Fitting an antibody to a greasy, acid-edged site on GspE

How does an antibody cover exposed aromatic and aliphatic side chains while accommodating the glutamates beside them? That was the problem posed by this largely helical site on a GspE N-terminal domain-containing protein from Desulfobacterales, annotated as a type II secretion system protein. Every structure and binding outcome described here was a computational prediction, with nothing measured.

Target sequence: MGNEYLTYRFGFMAVQKGFVTPEQVSNALEVQFDENVGAKKHRLIGEILVDMGFMDTSQVNKVLESMSEKPLPLLFDMRV

Starting antibody Fv: VH: EVQLVQSGPEVKKPGASIKVSCRASGYKFRYYIITWVRQAPGQGLEWMGWIIPADGITNSAQKFQGRVTMTTDTSTSTAYMEVRSLRSDDTAVYYCARGDLFLPPSSFFDYWGQGTLVTVSS VL: DIVMTQSPLSLPVTLGQPASISCRSSRGLLYSDGNTGLNWFQQRPGQSPRRLIHNVSSRDSGVPDRFSGSGSRTDFTLKISRVEAEDVGVYYCMQLLELPVTFGQGTKVEIK

Predicted starting complex, target first:
Amino acid sequence: MGNEYLTYRFGFMAVQKGFVTPEQVSNALEVQFDENVGAKKHRLIGEILVDMGFMDTSQVNKVLESMSEKPLPLLFDMRV
Amino acid sequence: EVQLVQSGPEVKKPGASIKVSCRASGYKFRYYIITWVRQAPGQGLEWMGWIIPADGITNSAQKFQGRVTMTTDTSTSTAYMEVRSLRSDDTAVYYCARGDLFLPPSSFFDYWGQGTLVTVSS
Amino acid sequence: DIVMTQSPLSLPVTLGQPASISCRSSRGLLYSDGNTGLNWFQQRPGQSPRRLIHNVSSRDSGVPDRFSGSGSRTDFTLKISRVEAEDVGVYYCMQLLELPVTFGQGTKVEIK
């Protein structure tokens, strides 16, 4: 529950900051999903995006900082 | 090419249930919301709710809560919407539409299914 | 709920002439990120809706440039600079600022 929520927030904010495209986020999420199912590997979406060359660590940190400040999109505000 | 293909028209009696399918192709199904909207004959559009296929999180309009169930099957890239306890005023064309989870909400509803006519008559 | 009010509800037009459709929301639609949650849809007879304009004024790919959107906060307008026969149908505005998602009543455009 909380892991999926934070992952979606991260992806949305990374796209909004212009660091990645929605397609790049979706590709990284497919990698994360495949790793969780097949290999029991539990990398965070930011780590995967860095390894794929779509973000660097500084960009990841900027996204994490803004996640605590900005409201979620409307879609996420109604989830409990 | 993005496509949303819905199940065919149905005729139901009051009190029955209907399950409409929406099969997606041409994009990565798990991370696009699927929205359900209906349109009574000669009337406007009415939002019913939506679902995130990746985790099954849903939100539905208050008037439908308790009798609408939305689900997905990610292995077949198909969304389902079920309405129970049908009434004659549930007669409508039911549409599915998608939205990119990682874009602002103004980017939603870019592709629609062809619609499914559900007729509820005694 | 945010109420979306369209006018006119019926719009007979002469081919080649301009058309203008108004949409008013019961509350401002500006989101905290600077986007405005106002979209326009076209529904041709017997067809599913098609998005024409998103975020007030951004024309979707493949939408002719005779369609334009404008407005801010609560007052929005869709314009067709020169109506063609293929433009017959019902036009809806929609807000996606908050749930439930709500549509205007629709404006039926016909050739007179």
């Amino acid at each position: 529950m909380g892991n999926e929520y934070l992952t979606y927030r991260f992806g949305f904010m990374a796209v909004q900051k212009g660091f990645v495209t929605p397609e790049q986020v979706s590709n990284a999420l497919e990698v994360q999903f495949d790793e969780n199912v097949g290999a029991k590997k539990h990398r965070l979406i930011g780590e995967i995006l860095v390894d794929m060359g779509f973000m660097d660590t500084s960009q990841v940190n900027k996204v994490l900082e803004s996640m605590s400040e900005k409201p979620l999109p409307l879609l996420f505000d109604m989830r409990v | 090419e993005v496509q949303l293909v819905q199940s065919g028209p149905e005729v139901k009696k009051p009190g029955a249930s209907i399950k409409v399918s929406c099969r997606a192709s041409g994009y990565k199904f798990r991370y696009y919301i699927i929205t359900w909207v209906r349109q009574a004959p000669g009337q406007g559009l009415e939002w019913m709710g939506w679902i995130i296929p990746a985790d099954g999180i849903t939100n539905s309009a208050q008037k439908f809560q308790g009798r609408v169930t939305m689900t997905t099957d990610t292995s077949t890239s198909t969304a389902y919407m079920e309405v129970r306890s049908l009434r004659s005023d549930d007669t409508a064309v039911y549409y599915c539409a998608r939205g990119d989870l990682f874009l602002p909400p103004s980017s939603f509803f870019d592709y629609w299914g062809q619609g499914t006519l559900v007729t509820v008559s005694s | 709920d945010i109420v979306m009010t369209q006018s006119p509800l019926s719009l007979p037009v002469t081919l080649g002439q301009p058309a203008s459709i108004s949409c008013r929301s019961s509350r401002g639609l500006l989101y905290s990120d600077g986007n405005t949650g106002l979209n326009w849809f076209q529904q041709r007879p017997g067809q599913s809706p098609r998005r024409l304009i998103h975020n007030v004024s951004s024309r979707d790919s493949g939408v002719p440039d005779r369609f334009s959107g404008s407005g801010s906060r609560t007052d929005f307008t869709l314009k067709i600079s020169r109506v063609e026969a293929e433009d017959v149908g019902v036009y809806y505005c929609m807000q996606l600022l908050e749930l439930p998602v709500t549509f205007g009543q629709g404006t039926k455009v016909e050739i007179k």

Heavy and light chain residues carry the prefixes H: and L:, and target residues have none. Numbering runs sequentially along each chain. In the starting model, heavy CDR3 lay against Tyr8, Pro22 and their neighbours, heavy CDR1 reached Glu30 and Phe33, and the light chain met Gln16, Pro73 and Leu74. Each candidate was compared with the parent sequence, the best design up to that point.

Candidate 1 put alanine in place of H:Arg30, methionine in place of H:Phe108 and phenylalanine in place of L:Leu97. The arginine had rested on Phe33, while the other two grazed Leu75 and Leu74, respectively. It scored below the parent sequence and yielded no reliable pose. Shortening the arginine may have uncovered Phe33, but the three effects could not be separated.

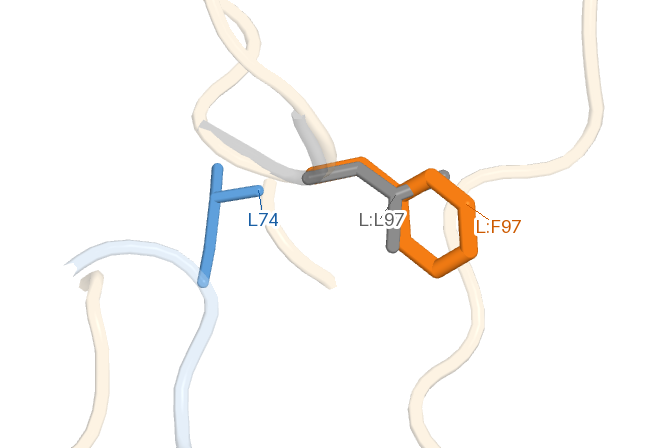
Phenylalanine in place of L:Leu97 near Leu74, overlaid on the parent's pose, with the old side chain gray, the new one orange and target residues blue. Only one of the repeated predictions is pictured each time, with dashes for its possible hydrogen bonds; the text follows the consensus of the predictions, so the two can differ.

Candidate 2 had asparagine in place of H:Asp100, phenylalanine in place of L:Tyr31 and glycine in place of L:Leu99. The aspartate had brushed Pro22 and the leucine Leu74; the tyrosine lay on Pro73 and hydrogen-bonded to the Leu72 backbone. Together they were expected to help, and this became the parent sequence. L:Phe31 kept Pro73 without the hydrogen bond, H:Asn100 still brushed Pro22, and L:Gly99 made no lasting contact. H:Lys28 lost its salt bridge to Glu30, and H:Arg30 its packing on Phe33. Removing a negative charge near Glu23 may have helped, though the contacts offered no clear explanation.

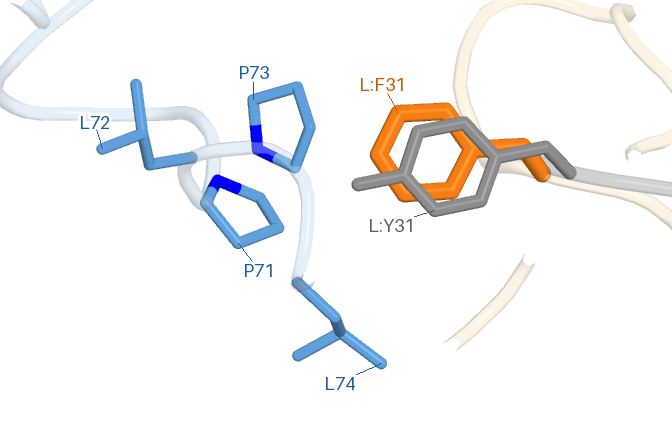
Phenylalanine in place of L:Tyr31, with Pro71, Leu72, Pro73 and Leu74.

Candidate 3 tested phenylalanine in place of H:Tyr31, a CDR1 residue nestled against Tyr8, Ser26 and Leu29. It scored below the parent sequence. The new ring kept all three partners and added Glu30, while H:Arg30 regained Phe33. The contacts therefore did not account for the cost of removing the hydroxyl.

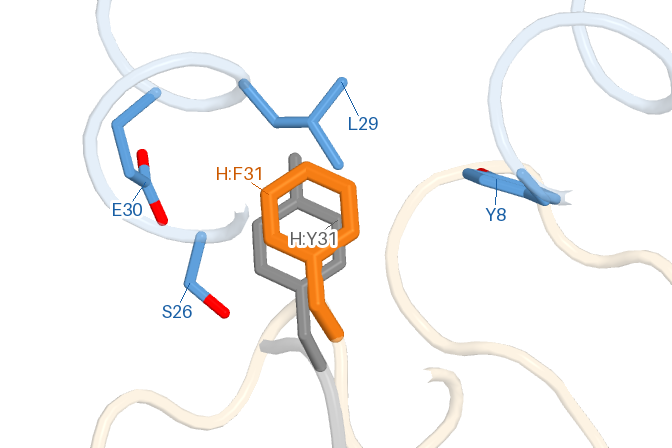
Phenylalanine in place of H:Tyr31, with Tyr8, Ser26, Leu29 and Glu30.

Candidate 4 combined phenylalanine in place of H:Tyr31, tyrosine in place of H:Pro104 and isoleucine in place of L:Val101. The proline had only skimmed Phe12, and the valine had no persistent partner. The set was expected to hurt. H:Tyr104 reached Phe12 and Pro73, H:Phe31 exchanged Ser26 for Glu30, H:Arg30 regained Phe33, and L:Ile101 stayed clear. Since H:Phe31 alone had lowered the score, the other mutations were not necessarily at fault.

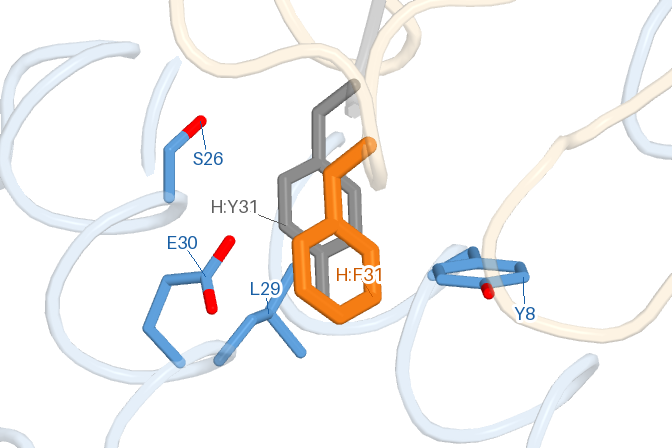
Phenylalanine in place of H:Tyr31, beside Tyr8, Ser26, Leu29 and Glu30.

Candidate 5 placed leucine in place of H:Ile52, tyrosine in place of H:Asp55 and isoleucine in place of H:Leu101. All three original residues had touched Tyr8, the aspartate through a hydrogen bond, and the leucine also met Phe76. The score fell far below the parent's, with no dependable pose. Reshaping three neighbours of Tyr8 at once probably disrupted the fit around its ring and hydroxyl.

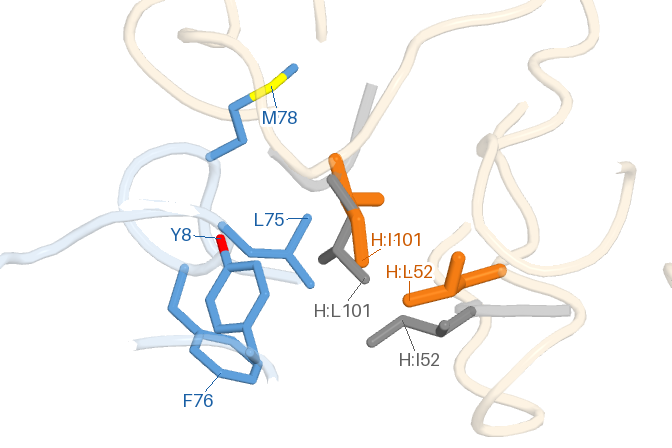
Isoleucine in place of H:Leu101 and leucine in place of H:Ile52, with Tyr8, Leu75, Phe76 and Met78.

Candidate 6 paired phenylalanine in place of H:Tyr31, the neighbour of Tyr8, Ser26 and Leu29, with leucine in place of H:Ile57, which had no regular target contact. The pair was expected to hurt badly, and the placement became uncertain. Because H:Phe31 alone had cost less, H:Leu57 appeared to add to the damage, perhaps because moving the side chain's branch point altered CDR2.

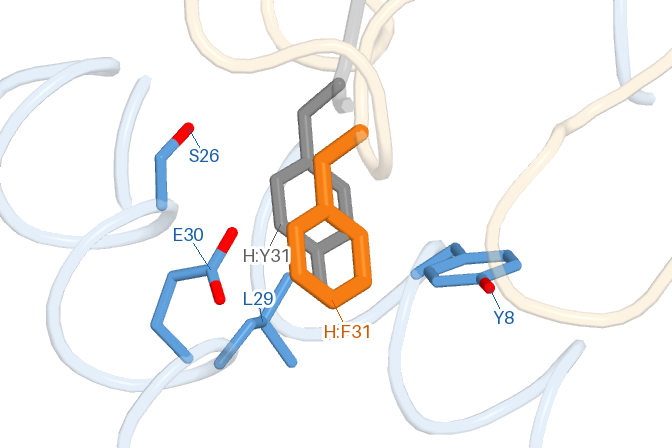
Phenylalanine in place of H:Tyr31, near Tyr8, Ser26, Leu29 and Glu30.

Candidate 7 used glycine in place of H:Tyr31 and phenylalanine in place of both H:Leu103 and H:Pro104. These had met the Tyr8 patch, Pro22 and, faintly, Phe12, respectively. It scored far below the parent sequence and found no convincing pose. Glycine may have left a cavity over Leu29, or the two added rings may have crowded CDR3.

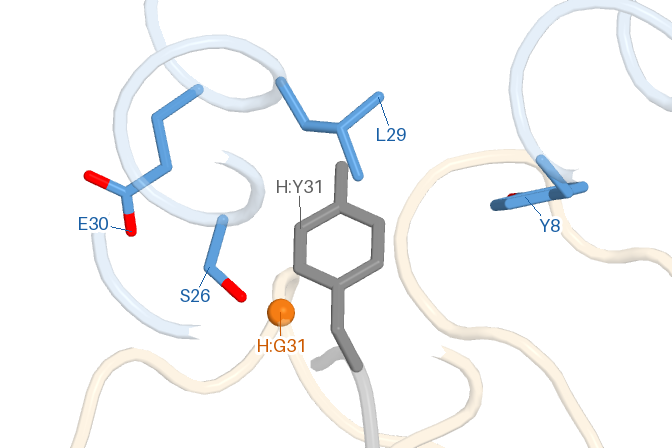
Glycine in place of H:Tyr31, with Tyr8, Ser26, Leu29 and Glu30.

Candidate 8 introduced threonine in place of H:Tyr31, asparagine in place of L:Asp33 and aspartate in place of L:Glu98. The tyrosine had covered Tyr8, Ser26 and Leu29, whereas the acids only grazed Gln16 and Leu74, respectively. These mutations were expected to hurt, and no trustworthy pose emerged. Threonine was plausibly too short to replace a ring, although the light chain mutations could have contributed.

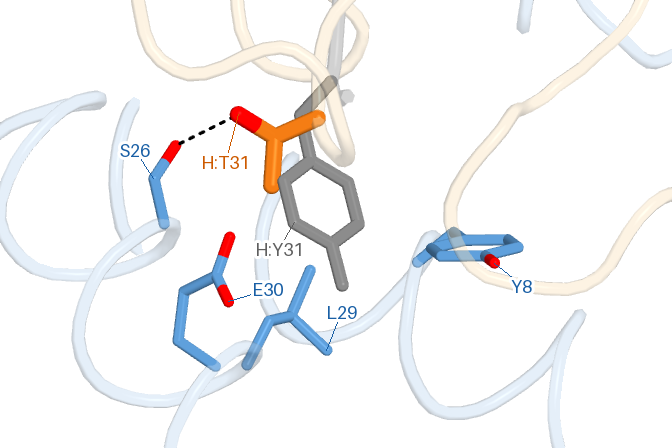
Threonine in place of H:Tyr31, with Tyr8, Ser26, Leu29 and Glu30.

Candidate 9 had tryptophan in place of H:Ile33, which lightly touched Leu75, and isoleucine in place of H:Leu101, which lay against Tyr8 and Phe76. It scored below the parent sequence. The tryptophan spread over Leu75, Phe76 and Met78, H:Ile101 kept both partners, and L:Leu96 and L:Val101 reached Leu75. However, H:Phe102 lost Pro22, suggesting that extra packing on one side came at the expense of CDR3's seating.

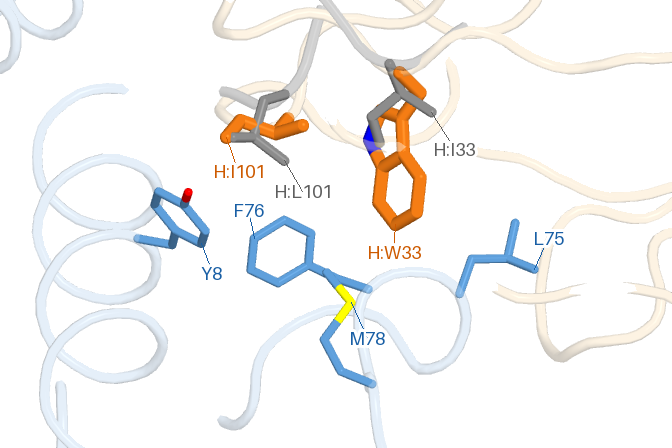
Isoleucine in place of H:Leu101 and tryptophan in place of H:Ile33, with Tyr8, Leu75, Phe76 and Met78.

Candidate 10 brought leucine in place of H:Lys28, phenylalanine in place of H:Leu101 and leucine in place of H:Phe102. The lysine had hydrogen-bonded to Asn27, H:Leu101 had touched Tyr8 and Phe76, and H:Phe102 had sat among Tyr8, Gly11, Pro22, Val25 and Leu29. The combination was expected to hurt severely and left the pose unresolved. Losing the ring from that hydrophobic pocket was a likely contributor, though it was not tested alone.

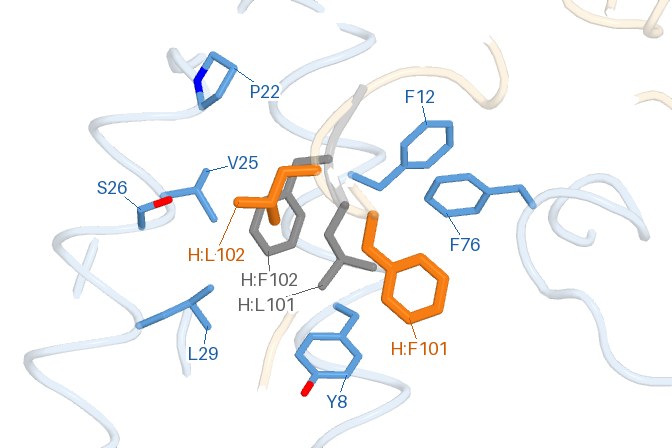
Leucine in place of H:Phe102 and phenylalanine in place of H:Leu101, with Tyr8, Phe12, Pro22, Val25, Ser26, Leu29 and Phe76.

Candidate 11 carried glutamate in place of H:Arg30, methionine in place of H:Ile57 and arginine in place of L:Glu98. H:Arg30 had brushed Glu30 and Phe33, L:Glu98 had brushed Leu74, and the isoleucine had no settled contact. It scored far below the parent sequence, without a credible pose. Repulsion between the new glutamate and the target's Glu30 was one possible cause.

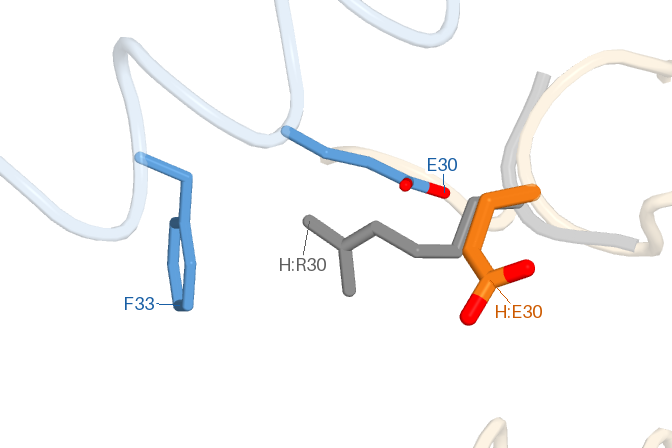
Glutamate in place of H:Arg30 near Glu30 and Phe33, overlaid on the parent's pose.

Candidate 12 made one mutation, alanine in place of H:Leu103, which had leaned on Pro22. It scored above the parent sequence and replaced it. Alanine still touched Pro22, but the antibody shifted. H:Lys28 and H:Arg30 settled against Glu30, the arginine adding a backbone hydrogen bond. Lost were the hydrogen bond from H:Lys28 to Asn27 and the packing of H:Ile52 on Tyr8 and L:Phe31 on Pro73. The smaller side chain apparently allowed a better overall seating.

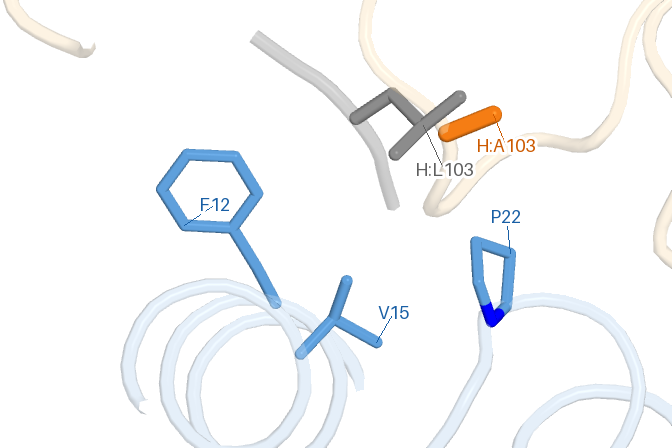
Alanine in place of H:Leu103, with Phe12, Val15 and Pro22.

Candidate 13 tried tyrosine in place of H:Arg30, which by then lay against Glu30 and Phe33 and made that backbone hydrogen bond. This was expected to hurt greatly, and no reliable pose remained. A ring might have suited Phe33, but arginine offered both a flexible hydrocarbon stem and a positive charge, which probably matched this acidic edge better.

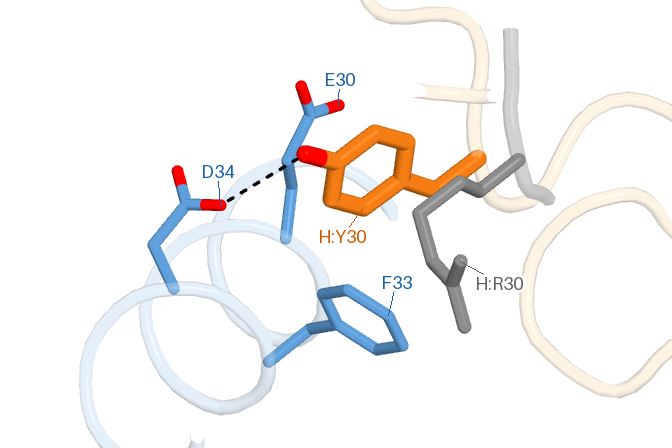
Tyrosine in place of H:Arg30, with Glu30, Phe33 and Asp34.

Candidate 14 put phenylalanine in place of H:Asn100, which now rested on Pro22 and hydrogen-bonded to Ser26. The result scored far below the parent sequence and could not be placed with confidence. Phenylalanine could not supply that side-chain hydrogen bond and was probably too bulky for the space.

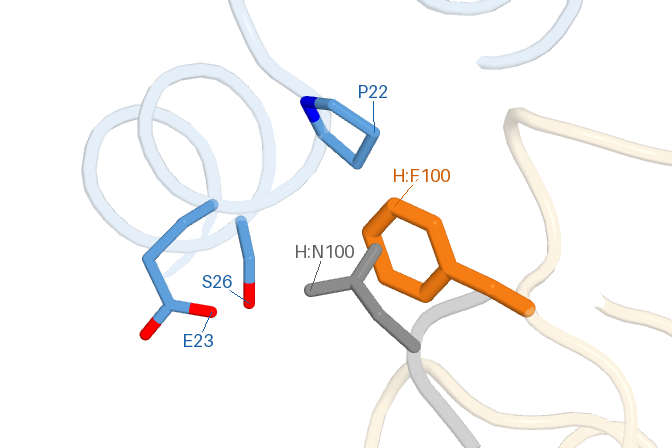
Phenylalanine in place of H:Asn100, with Pro22, Glu23 and Ser26.

Candidate 15 joined tyrosine in place of H:Pro104 with leucine in place of H:Phe108, two CDR3 positions then lacking stable target contacts. The pair was expected to help and became the parent sequence. The pose shifted, with H:Tyr104 lying on Pro73 and Leu75, H:Trp50 gaining Leu75 and L:Asp33 gaining Gln16; H:Arg30 lost its backbone hydrogen bond. H:Leu108 stayed off the target. The tyrosine's hydrophobic cover was a plausible benefit, but it was never isolated and had not rescued candidate 4.

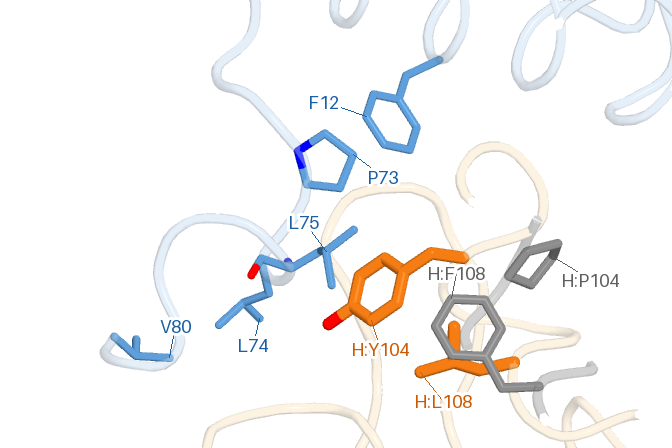
Tyrosine in place of H:Pro104 and leucine in place of H:Phe108, with Phe12, Pro73, Leu74, Leu75 and Val80.

Candidate 16 returned to phenylalanine in place of H:Tyr31, which now touched Tyr8, Ser26, Leu29 and Glu30. It scored about level with the parent sequence, which was retained. The ring kept all four partners and H:Arg30 formed a salt bridge with Glu30, but H:Ile52 and H:Ile57 lost Phe76. The hydroxyl's value thus seemed to depend on the surrounding design.

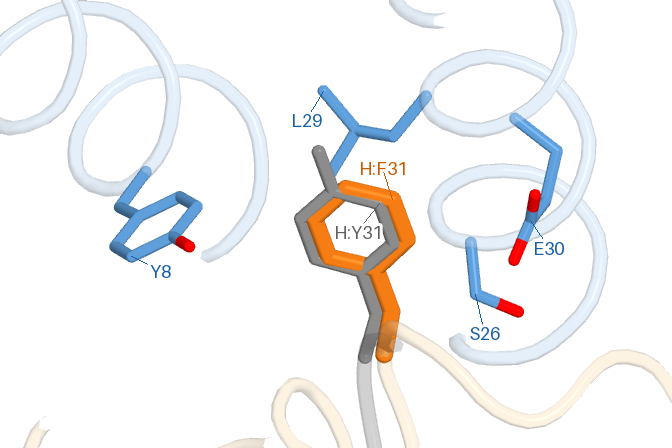
Phenylalanine in place of H:Tyr31, among Tyr8, Ser26, Leu29 and Glu30.

Candidate 17 had asparagine in place of H:Ile57, now against Phe76, and leucine in place of H:Phe102, surrounded by Tyr8, Gly11, Phe12, Pro22, Val25 and Leu29. It scored far below the parent sequence, with no well-defined pose. Either a polar amide beside Phe76 or an underfilled pocket could have been responsible.

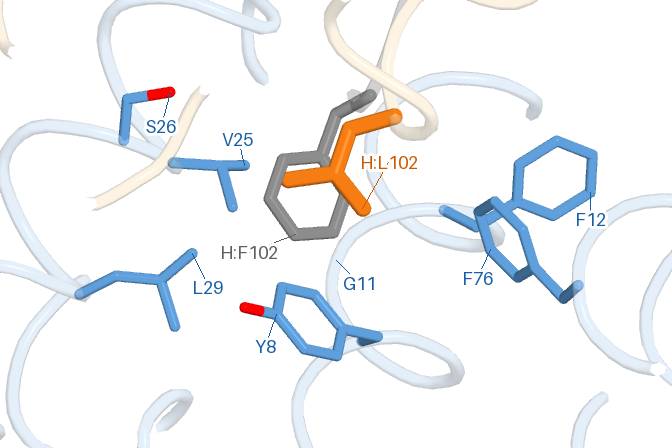
Leucine in place of H:Phe102, with Tyr8, Gly11, Phe12, Val25, Ser26, Leu29 and Phe76.

The best design was candidate 15, which accumulated the mutations of candidates 2, 12 and 15. It scored far above the start, and its predicted interface was moderately confident.

Final sequence: VH: EVQLVQSGPEVKKPGASIKVSCRASGYKFRYYIITWVRQAPGQGLEWMGWIIPADGITNSAQKFQGRVTMTTDTSTSTAYMEVRSLRSDDTAVYYCARGNLFAYPSSLFDYWGQGTLVTVSS VL: DIVMTQSPLSLPVTLGQPASISCRSSRGLLFSDGNTGLNWFQQRPGQSPRRLIHNVSSRDSGVPDRFSGSGSRTDFTLKISRVEAEDVGVYYCMQLLEGPVTFGQGTKVEIK

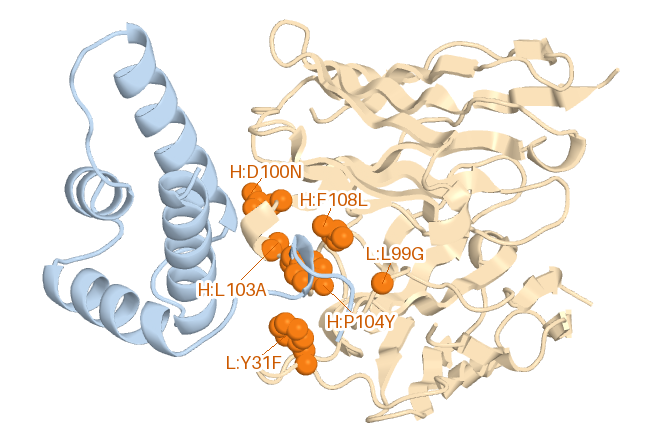
The final complex, with the target pale blue, the binder pale orange and side chains differing from the start as orange spheres.

What did this target want? The predictions favored a hydrophobic centre, with H:Phe102 in the pocket beside Tyr8, H:Leu101 bridging Tyr8, Phe12 and Phe76, and an aromatic ring at H:31 over Leu29, tyrosine being the safer choice. Beside Pro22 they favored small residues: alanine at H:103 and asparagine at H:100, the latter bonded to Ser26. H:Tyr104, H:Ile33, H:Trp50, H:Ile52 and H:Ile57 covered the stretch from Pro73 to Met78. At the rim, H:Lys28 and H:Arg30 suited Glu30, while H:Asp55 hydrogen-bonded to Tyr8 despite lying near the like-charged Glu4.

The clearest things to avoid were phenylalanine at H:100 and tyrosine at H:30. Combined mutations also cautioned against shrinking H:Tyr31 or H:Phe102, replacing H:Ile57, or placing an acid opposite Glu30. Added contacts alone did not ensure better predicted binding, and the only single mutation expected to help made a side chain smaller.